The target is prefoldin, or possibly one domain of it, from a fungus of uncertain classification. Its binding site is almost entirely helical and brings together two stretches from opposite ends of the chain, with a mix of nonpolar, polar and charged side chains.

The target sequence: MEENLKQMLIGMQNKMIEDSRQLSTVKAQIQAKEREKRLSELTYKEVSQIGDNIRTYKSVGKMFLQADKSVLEKEIKGRIDVSNEGIKALEKKATYLERNINEINGNLKDIFNRRS

The starting design, a 72-residue minibinder: MISLTKYDIIPELLRIVIKPLDKMTPEQREEIMDMFRKTMEAIENASDEEARKIAAEYKEKFYDFFRKNGLL

This is the structural model for those sequences.
């Protein structure tokens, strides 16, 4: 157990830098996907309202519009579901990186706490 | 304009302390380690903006310590 304190701190520093850079990237990716998802949710809501509002407008067009509306709604909902799964995966990665950084911080506190 | 998070600040400050570490006496090393621990405690509960200000203050304290002790 004759490790050089300096070498230990350098190793911890390098790991913190790496994990922090990855965390920043992941957080930016989450925010981008959250915006994308919110836009899809708004589009879904608008499509749902348009179909209801024009359902009685033309009997043949209504049937045709309902088929197109249903397809659009399913496609948009599918995009929202894919976005949600992507966000969940990125959030798990962010939690993992945060846990790693916090563990290193705790180890640093232990090193700097002399307990004398 | 660089926007640092508090997760980026600790390794930056650590780099500053590590560099002269081999040149320090045991007493100097204990003092700088105590100062660094206080820095970590101050940053832990801070926002990113507050953490940048705290980091600037402690960075000056580290360099003042190095200057007084011939560690620059």
């Amino acid at each position: 157990m004759e490790e050089n304190l300096k070498q230990m701190l350098i190793g911890m520093q390098n790991k913190m830098i790496e994990d922090s850079r990855q965390l920043s990237t992941v957080k930016a990716q989450i925010q981008a996907k959250e915006r994308e998802k919110r836009l899809s949710e708004l589009t879904y809501k608008e499509v749902s309202q348009i179909g209801d509002n024009i359902r009685t407008y033309k009997s043949v067009g209504k049937m045709f519009l309902q088929a197109d509306k249903s397809v659009l709604e399913k496609e948009i909902k599918g995009r929202i579901d894919v976005s949600n799964e992507g966000i969940k995966a990125l959030e798990k990665k962010a939690t993992y990186l945060e846990r790693n950084i916090n563990e290193i911080n705790g180890n640093l506190k232990d090193i700097f706490n002399r307990r004398s | 304009m660089i926007s640092l998070t508090k997760y980026d600040i600790i390794p930056e400050l650590l780099r500053i302390v590590i560099k002269p570490l081999d040149k320090m006496t045991p007493e100097q090393r204990e003092e700088i380690m105590d100062m660094f621990r206080k820095t970590m405690e101050a940053i832990e509960n801070a926002s990113d903006e507050e953490a940048r200000k705290i980091a600037a203050e402690y960075k000056e304290k580290f360099y003042d310590f190095f200057r007084k002790n011939g560690l620059l």

Nothing here is measured in a lab: the structures and outcomes alike are computed predictions. Each step makes one or more substitutions in the binder and is compared with the parent sequence, meaning the best design up to that point.

Q: Is the Ile18Lys variant predicted to bind the target less or more avidly than the parent sequence?

A: Much less avidly. Ile18, on the binder's first helix, nestles among target Lys6, Leu9, Ile10 and Gln13, and with lysine the model finds no reliable binding arrangement. A positive charge probably sits badly against two nonpolar side chains and another lysine.

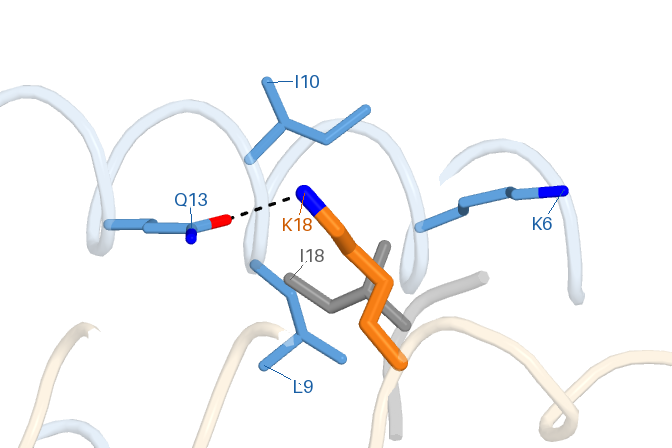
Ile18Lys beside target Lys6, Leu9, Ile10 and Gln13, with the old side chain in gray, the new one in orange and target residues in blue. Throughout, dashed lines are the polar contacts of just the one model drawn; the text follows the consensus of the predictions, so the two can differ.

Q: Should I expect Arg15Ser to leave binding intact, or change it?

A: Expect it to stay about intact. Both arginine and serine only graze target Gln13, so the long, charged side chain seems to add little. The parent sequence stays.

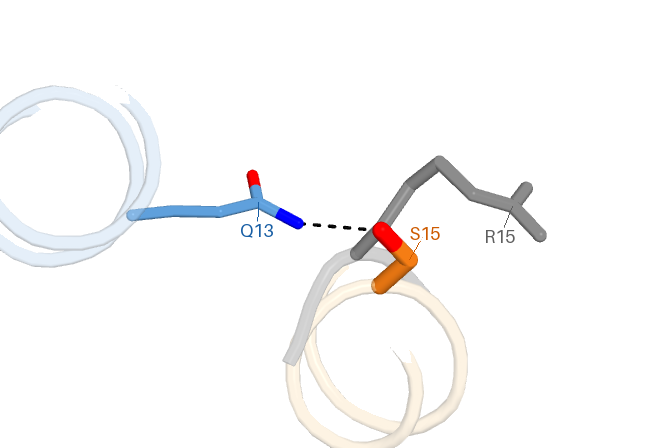
Arg15Ser near target Gln13.

Q: With Tyr7Thr+Leu21Trp+Asp22Tyr+Phe36Pro, does the modelled binder become less sticky toward the target?

A: Yes, far less sticky. In the parent sequence, Tyr7 lies against target Leu23 and Ile101, Leu21 and Asp22 meet target Lys6, and Phe36 touches target Phe112. The variant cannot be placed with confidence. Losing Asp22's salt bridge and putting proline inside the second helix are both plausible causes, but the four effects cannot be separated.

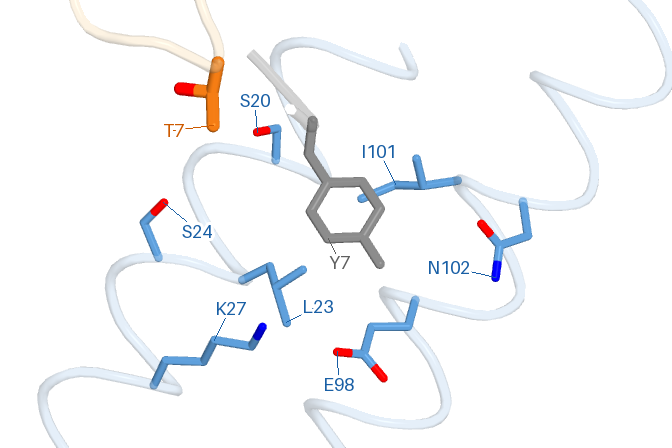
Tyr7Thr, laid onto the earlier design's pose, near target Ser20, Leu23 and Ile101.

Q: How does Lys19Ala rate as a change to predicted binding?

A: Neutral, most likely. Binder Lys19 only brushes target Lys6, and alanine does the same, so there is apparently little to lose. Lysine is retained.

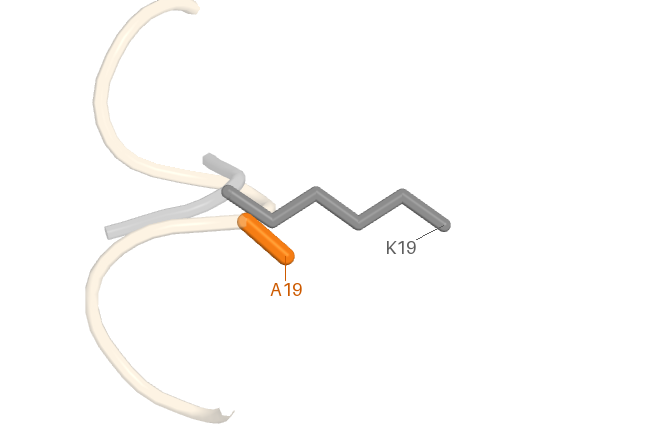
Lys19Ala, with no target residue close enough to be drawn.

Q: Does Leu14Arg+Leu21Phe+Arg29Gly+Phe36Leu make for less or more avid binding in the model?

A: Far less avid, with no dependable pose. In the parent sequence, Leu14 fits among target Gln13, Leu108 and Phe112, Leu21 meets target Lys6, Phe36 meets target Phe112, and Arg29 has no steady partner. Arginine at 14 would bring a charge into a largely oily patch, and glycine could loosen the second helix, though neither is tested alone.

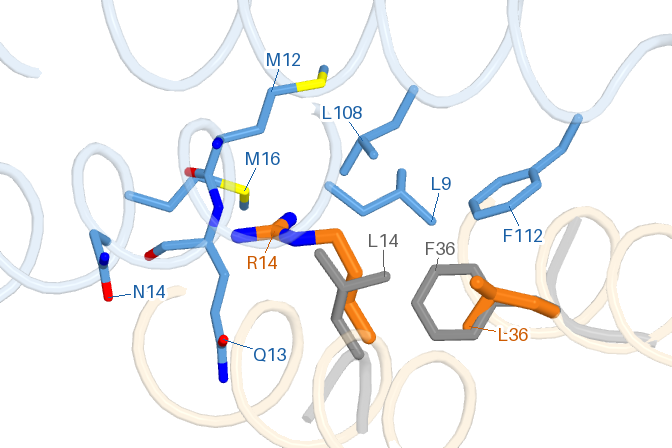
Leu14Arg and Phe36Leu, laid onto the earlier design's pose, near target Gln13, Leu108 and Phe112.

Q: Is Ile10Thr expected to preserve binding or alter it?

A: Alter it, much for the worse. Binder Ile10 rests on target Met16, and the smaller, more polar threonine leaves the complex without a convincing pose. That contact hardly explains so large a drop; isoleucine may also help hold the binder's own helices together.

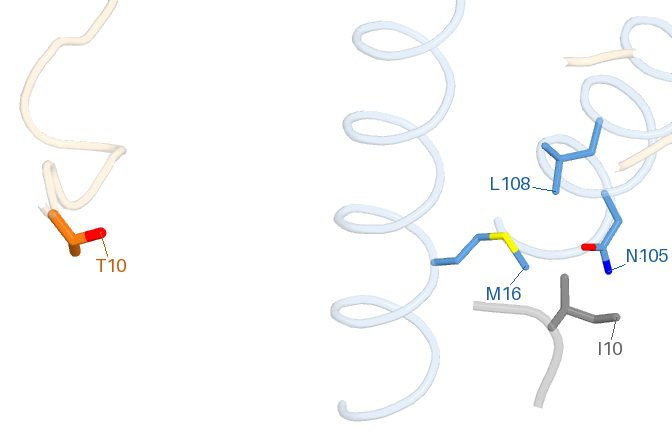
Ile10Thr, laid onto the earlier design's pose, near target Met16, Asn105 and Leu108.

Q: Is the binder predicted to lose stickiness with Tyr7Pro+Arg15Met+Met33Ser+Phe36Met?

A: Yes, it is less sticky. Proline at 7 keeps target Ile101 but loses Leu23, and serine at 33 keeps target Phe112 but loses Leu5. Met15 still just skims target Gln13, while Met36 preserves the contact with target Phe112. Reduced nonpolar coverage may be the cost, but no one substitution can be blamed.

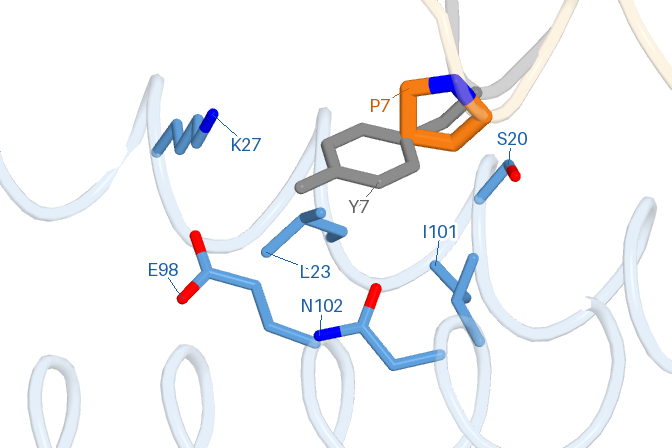
Tyr7Pro near target Ser20, Leu23 and Ile101.

Q: How would you rate Met33Phe for its effect on computed binding?

A: Beneficial, most likely. Methionine at this second-helix position touches target Leu5 and Phe112, and phenylalanine reaches Leu9 as well. The broad ring probably fills the nonpolar space between the two target helices more fully. Binder Glu30 also gains a salt bridge to target Arg115. This variant becomes the parent sequence.

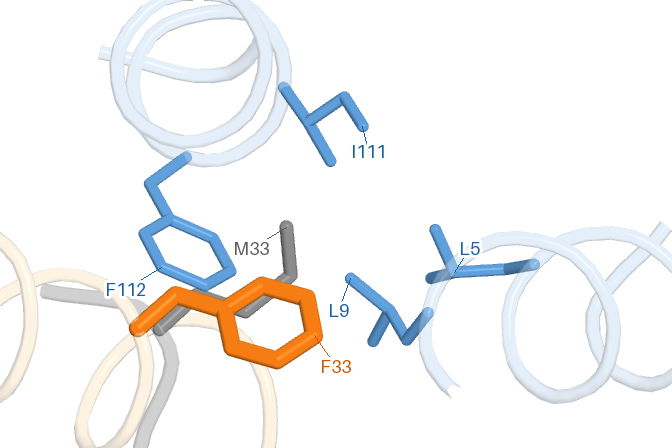
Met33Phe among target Leu5, Leu9, Ile111 and Phe112.

Q: Is the Pro11Leu variant modelled as binding less or more avidly than the parent sequence?

A: Much more avidly. Pro11 lies against target Met16 and Ile17 and makes a backbone hydrogen bond to target Gln13. Leucine gives up that bond but packs against all three. It offers more nonpolar surface and suits a helix better than proline, and either could help.

Neighboring contacts shift too. Binder Ile2 picks up target Ile101 and Asn105, and binder Leu4 picks up Ser20, while binder Tyr7 leaves target Leu23 and Glu98, and binder Ile10 leaves Met16. Leucine is carried forward.

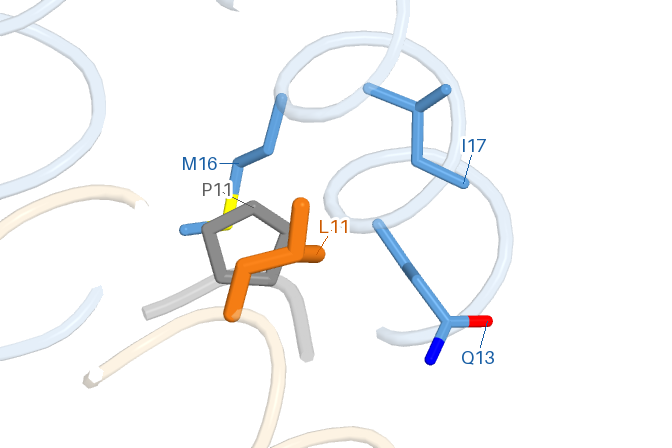
Pro11Leu against target Gln13, Met16 and Ile17.

Q: Should I expect Met1Ser+Ile2Leu+Tyr7Val+Phe36Met to leave binding as it is, or change it?

A: Change it, for the better, the model predicts. In the binder's opening loop, Ser1 largely lets go of target Asn102, while Leu2 keeps a backbone hydrogen bond to it and packing on Asn105, but loses Ile101. Tyr7 touches target Met16, Ser20, Ile101 and Ile104; valine retains only Met16. Met36 takes over the contact with target Phe112.

The thinner contacts do not explain the gain. It may arise elsewhere, as binder Met40 gains target Phe112 and binder Glu44 gains a hydrogen bond to target Asn105 and packing on Lys109. All four substitutions enter the parent sequence, with none credited individually.

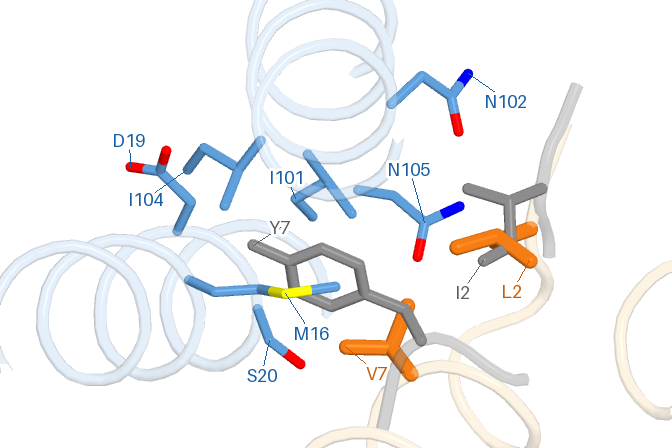
Tyr7Val and Ile2Leu near target Met16, Ser20, Ile101, Asn102 and Asn105.

Q: With Pro20Glu, does the binder's predicted stickiness fall?

A: No, it is about equally sticky. Neither residue at this first-helix position holds a steady contact with the target, and the gains and losses elsewhere seem to cancel. Proline stays.

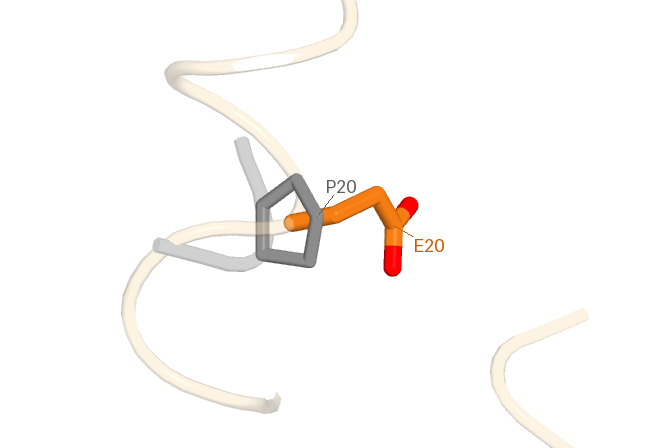
Pro20Glu, with no target residue near enough to be shown.

Q: What is the verdict on Lys53Arg for modelled binding?

A: Neutral, most likely. This swaps one positive side chain for another on the binder's third helix, and neither engages the target steadily. The parent sequence is unchanged.

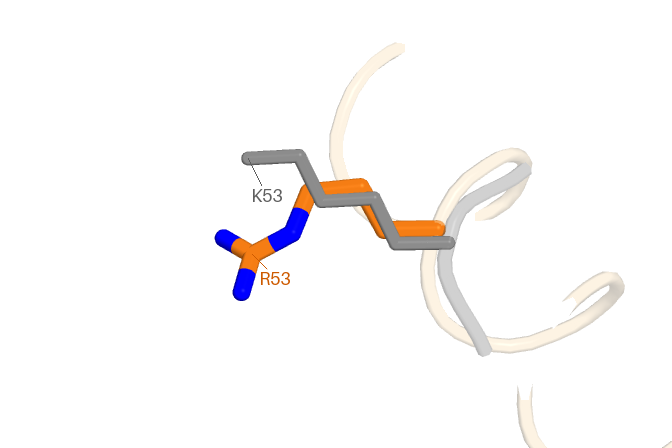
Lys53Arg, with no target residue within drawing distance.

Q: Is Leu11Tyr+Leu21Trp+Glu30Asp+Glu41Arg predicted to bind less or more avidly than the parent sequence?

A: Far less avidly. Tyrosine at 11 keeps target Gln13 and Ile17 but loses Met16, while tryptophan at 21 adds target Leu5 to its contact with Lys6. Two salt bridges disappear: the shorter Asp30 scarcely reaches target Arg115, and reversing the charge at 41 ends the pairing with target Lys109. These losses could outweigh the extra packing, though their shares are unknown.

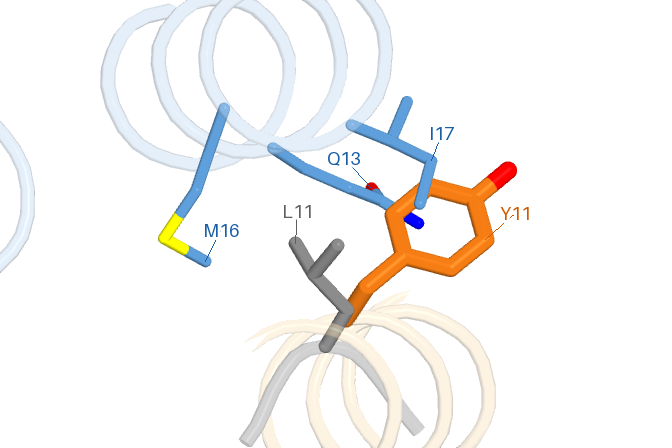
Leu11Tyr beside target Gln13, Met16 and Ile17.

Q: Would Arg29Ile be expected to leave binding intact?

A: Yes, roughly intact. Binder Arg29, on the second helix, now forms a salt bridge with target Glu2, and isoleucine simply leans on that residue instead. Either the bridge is worth little or new packing, including binder Leu21 on target Leu5, makes up for it. Arginine remains.

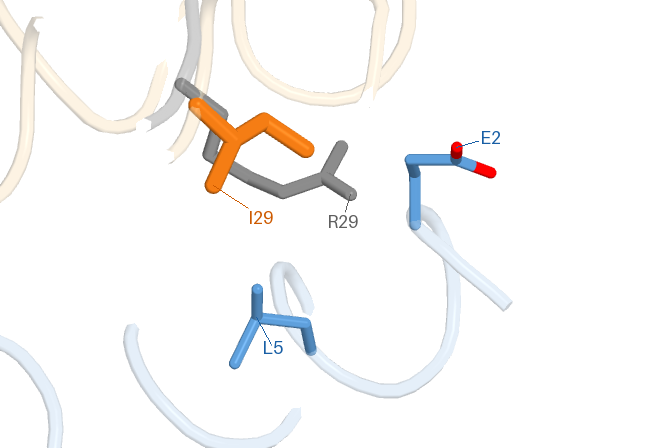
Arg29Ile near target Glu2 and Leu5.

Q: Does Val7Ile+Leu11Thr+Leu21Ala+Phe33Met make the binder less sticky in the model?

A: Yes, less sticky. Ile7 adds target Ile101 to its Met16 contact, and Ala21 still touches target Lys6. Thr11 keeps target Met16 and Ile17 but trades packing on Gln13 for a backbone hydrogen bond. Met33 keeps target Phe112 and exchanges Leu5 for Ile111. Giving up Leu11 and Phe33, each favorable when introduced alone, is a likely reason for the decline.

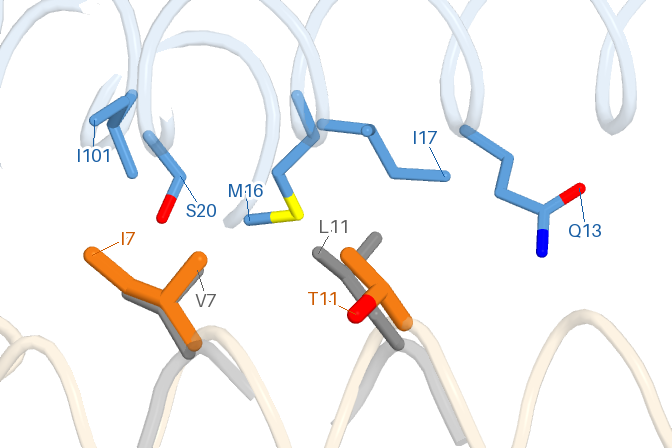
Leu11Thr and Val7Ile near target Gln13, Met16, Ile17 and Ile101.

Q: How does Ser1Gln+Lys19Arg+Leu21Val+Glu44Arg rate for predicted binding?

A: Very harmful, most likely, and no trustworthy pose emerges. In the parent sequence, Ser1 grazes target Asn102, while Lys19's backbone and Leu21's side chain meet target Lys6. Glu44 hydrogen-bonds to target Asn105 and forms a salt bridge with Lys109. Arginine there could turn attraction into repulsion, making it the leading suspect, though an unproven one.

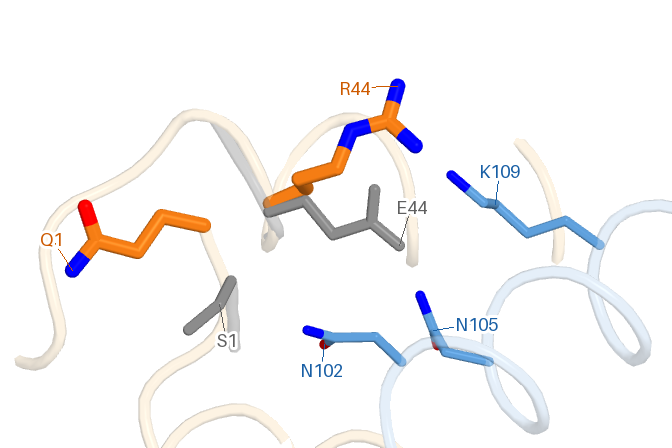
Glu44Arg and Ser1Gln, laid onto the earlier design's pose, near target Asn102, Asn105 and Lys109.

Q: Does the Asp8Ser variant bind less or more avidly, as computed?

A: About equally avidly. Binder Asp8 hydrogen-bonds to target Ser20 in the starting design, but only brushes it in the parent sequence. Serine has no steady contact, apparently at little cost, and is not adopted.

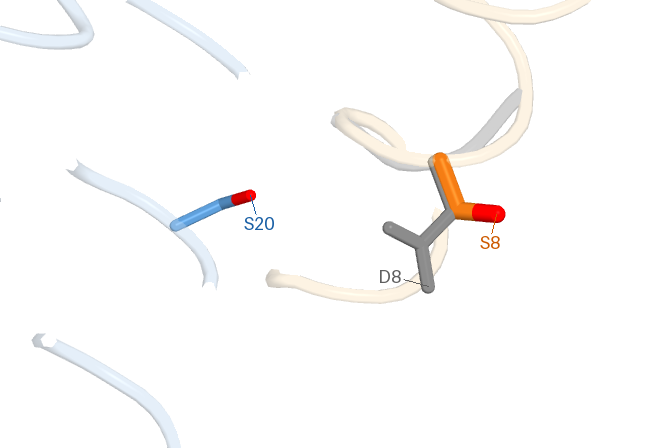
Asp8Ser near target Ser20.

Q: Should I expect Thr39Ala to change binding or leave it alone?

A: Expect it to leave binding much as it is. Although position 39 lies on the second helix, next to the contacting Met40, neither threonine nor alanine makes lasting contact with the target. Threonine is kept.

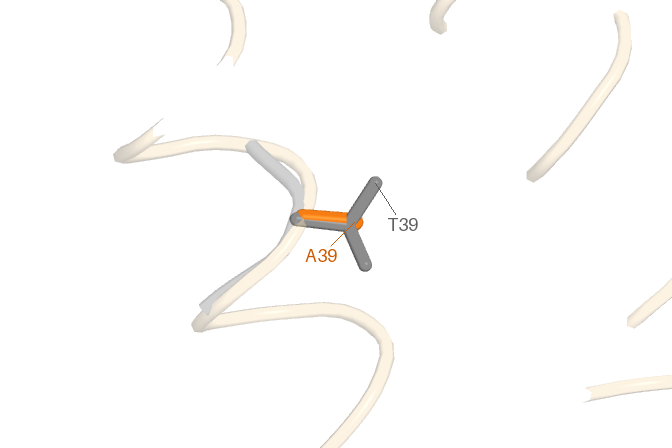
Thr39Ala, with no target residue close enough to appear.

Q: With Leu14Ile+Ile18Ser+Lys19Glu+Asp22Glu, is the binder predicted to become less sticky?

A: Yes, less sticky. Ile14 holds target Leu108 and Phe112 but loses Gln13. Ser18 replaces packing on target Lys6, Leu9 and Ile10 with a backbone hydrogen bond to Lys6. Glu19 keeps its own backbone bond to that lysine, and Glu22 keeps the salt bridge but not the packing. Lost nonpolar coverage at 18 would fit the Ile18Lys result, although it is not isolated here. The parent sequence stands.

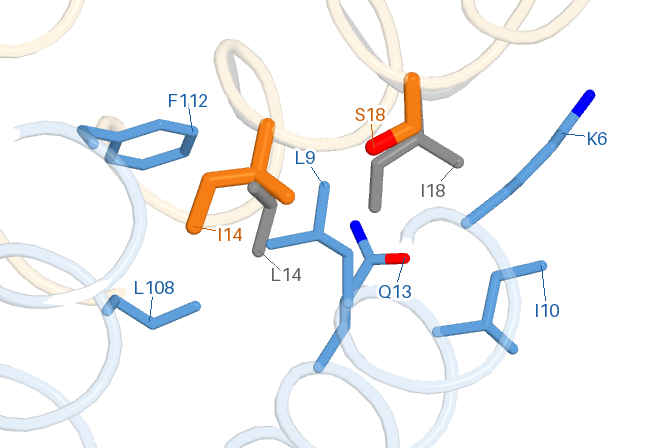
Leu14Ile and Ile18Ser near target Lys6, Leu9, Ile10, Gln13, Leu108 and Phe112.

The best design overall comes from step 10 and carries Met1Ser+Ile2Leu+Tyr7Val+Pro11Leu+Met33Phe+Phe36Met. It is predicted to bind far better than the starting design, with a confidently modelled interface.

Its sequence: SLSLTKVDIILELLRIVIKPLDKMTPEQREEIFDMMRKTMEAIENASDEEARKIAAEYKEKFYDFFRKNGLL

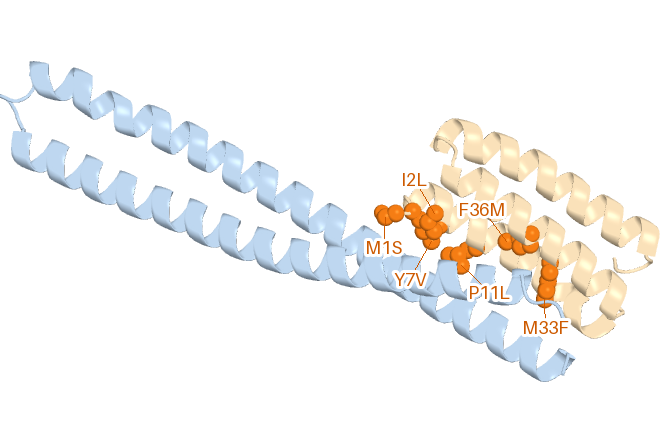
The whole final complex, with the target in pale blue, the binder in pale orange and side chains that differ from the start as orange spheres.

What does this target want from a binder? The predictions favor a nonpolar core supplied by two helices. On the first, Leu11 covers target Gln13, Met16 and Ile17, Leu14 meets target Leu108 and Phe112, and Ile18 covers target Leu9 and Ile10. On the second, Phe33 spans target Leu5 and Phe112, with Met36 and Met40 also gathering around Phe112. Single substitutions give the firmest support to leucine at 11, phenylalanine at 33 and isoleucine at 18 and 10, even though binder Ile10 ends up without a steady target contact.

Around that core, the predictions favor acidic side chains facing the target's positive ones: Asp22 for target Lys6, Glu30 for target Arg115, and Glu41 and Glu44 for target Lys109. This evidence is weaker, since these positions change only in groups. Binder positions 8, 15, 19, 20, 29, 39 and 53 each tolerate the single substitution tried, and position 7 does not need a large ring.

The changes to avoid, as modelled, are charged or small polar side chains in the nonpolar core, threonine at 10, and positive charges opposite target Lys109.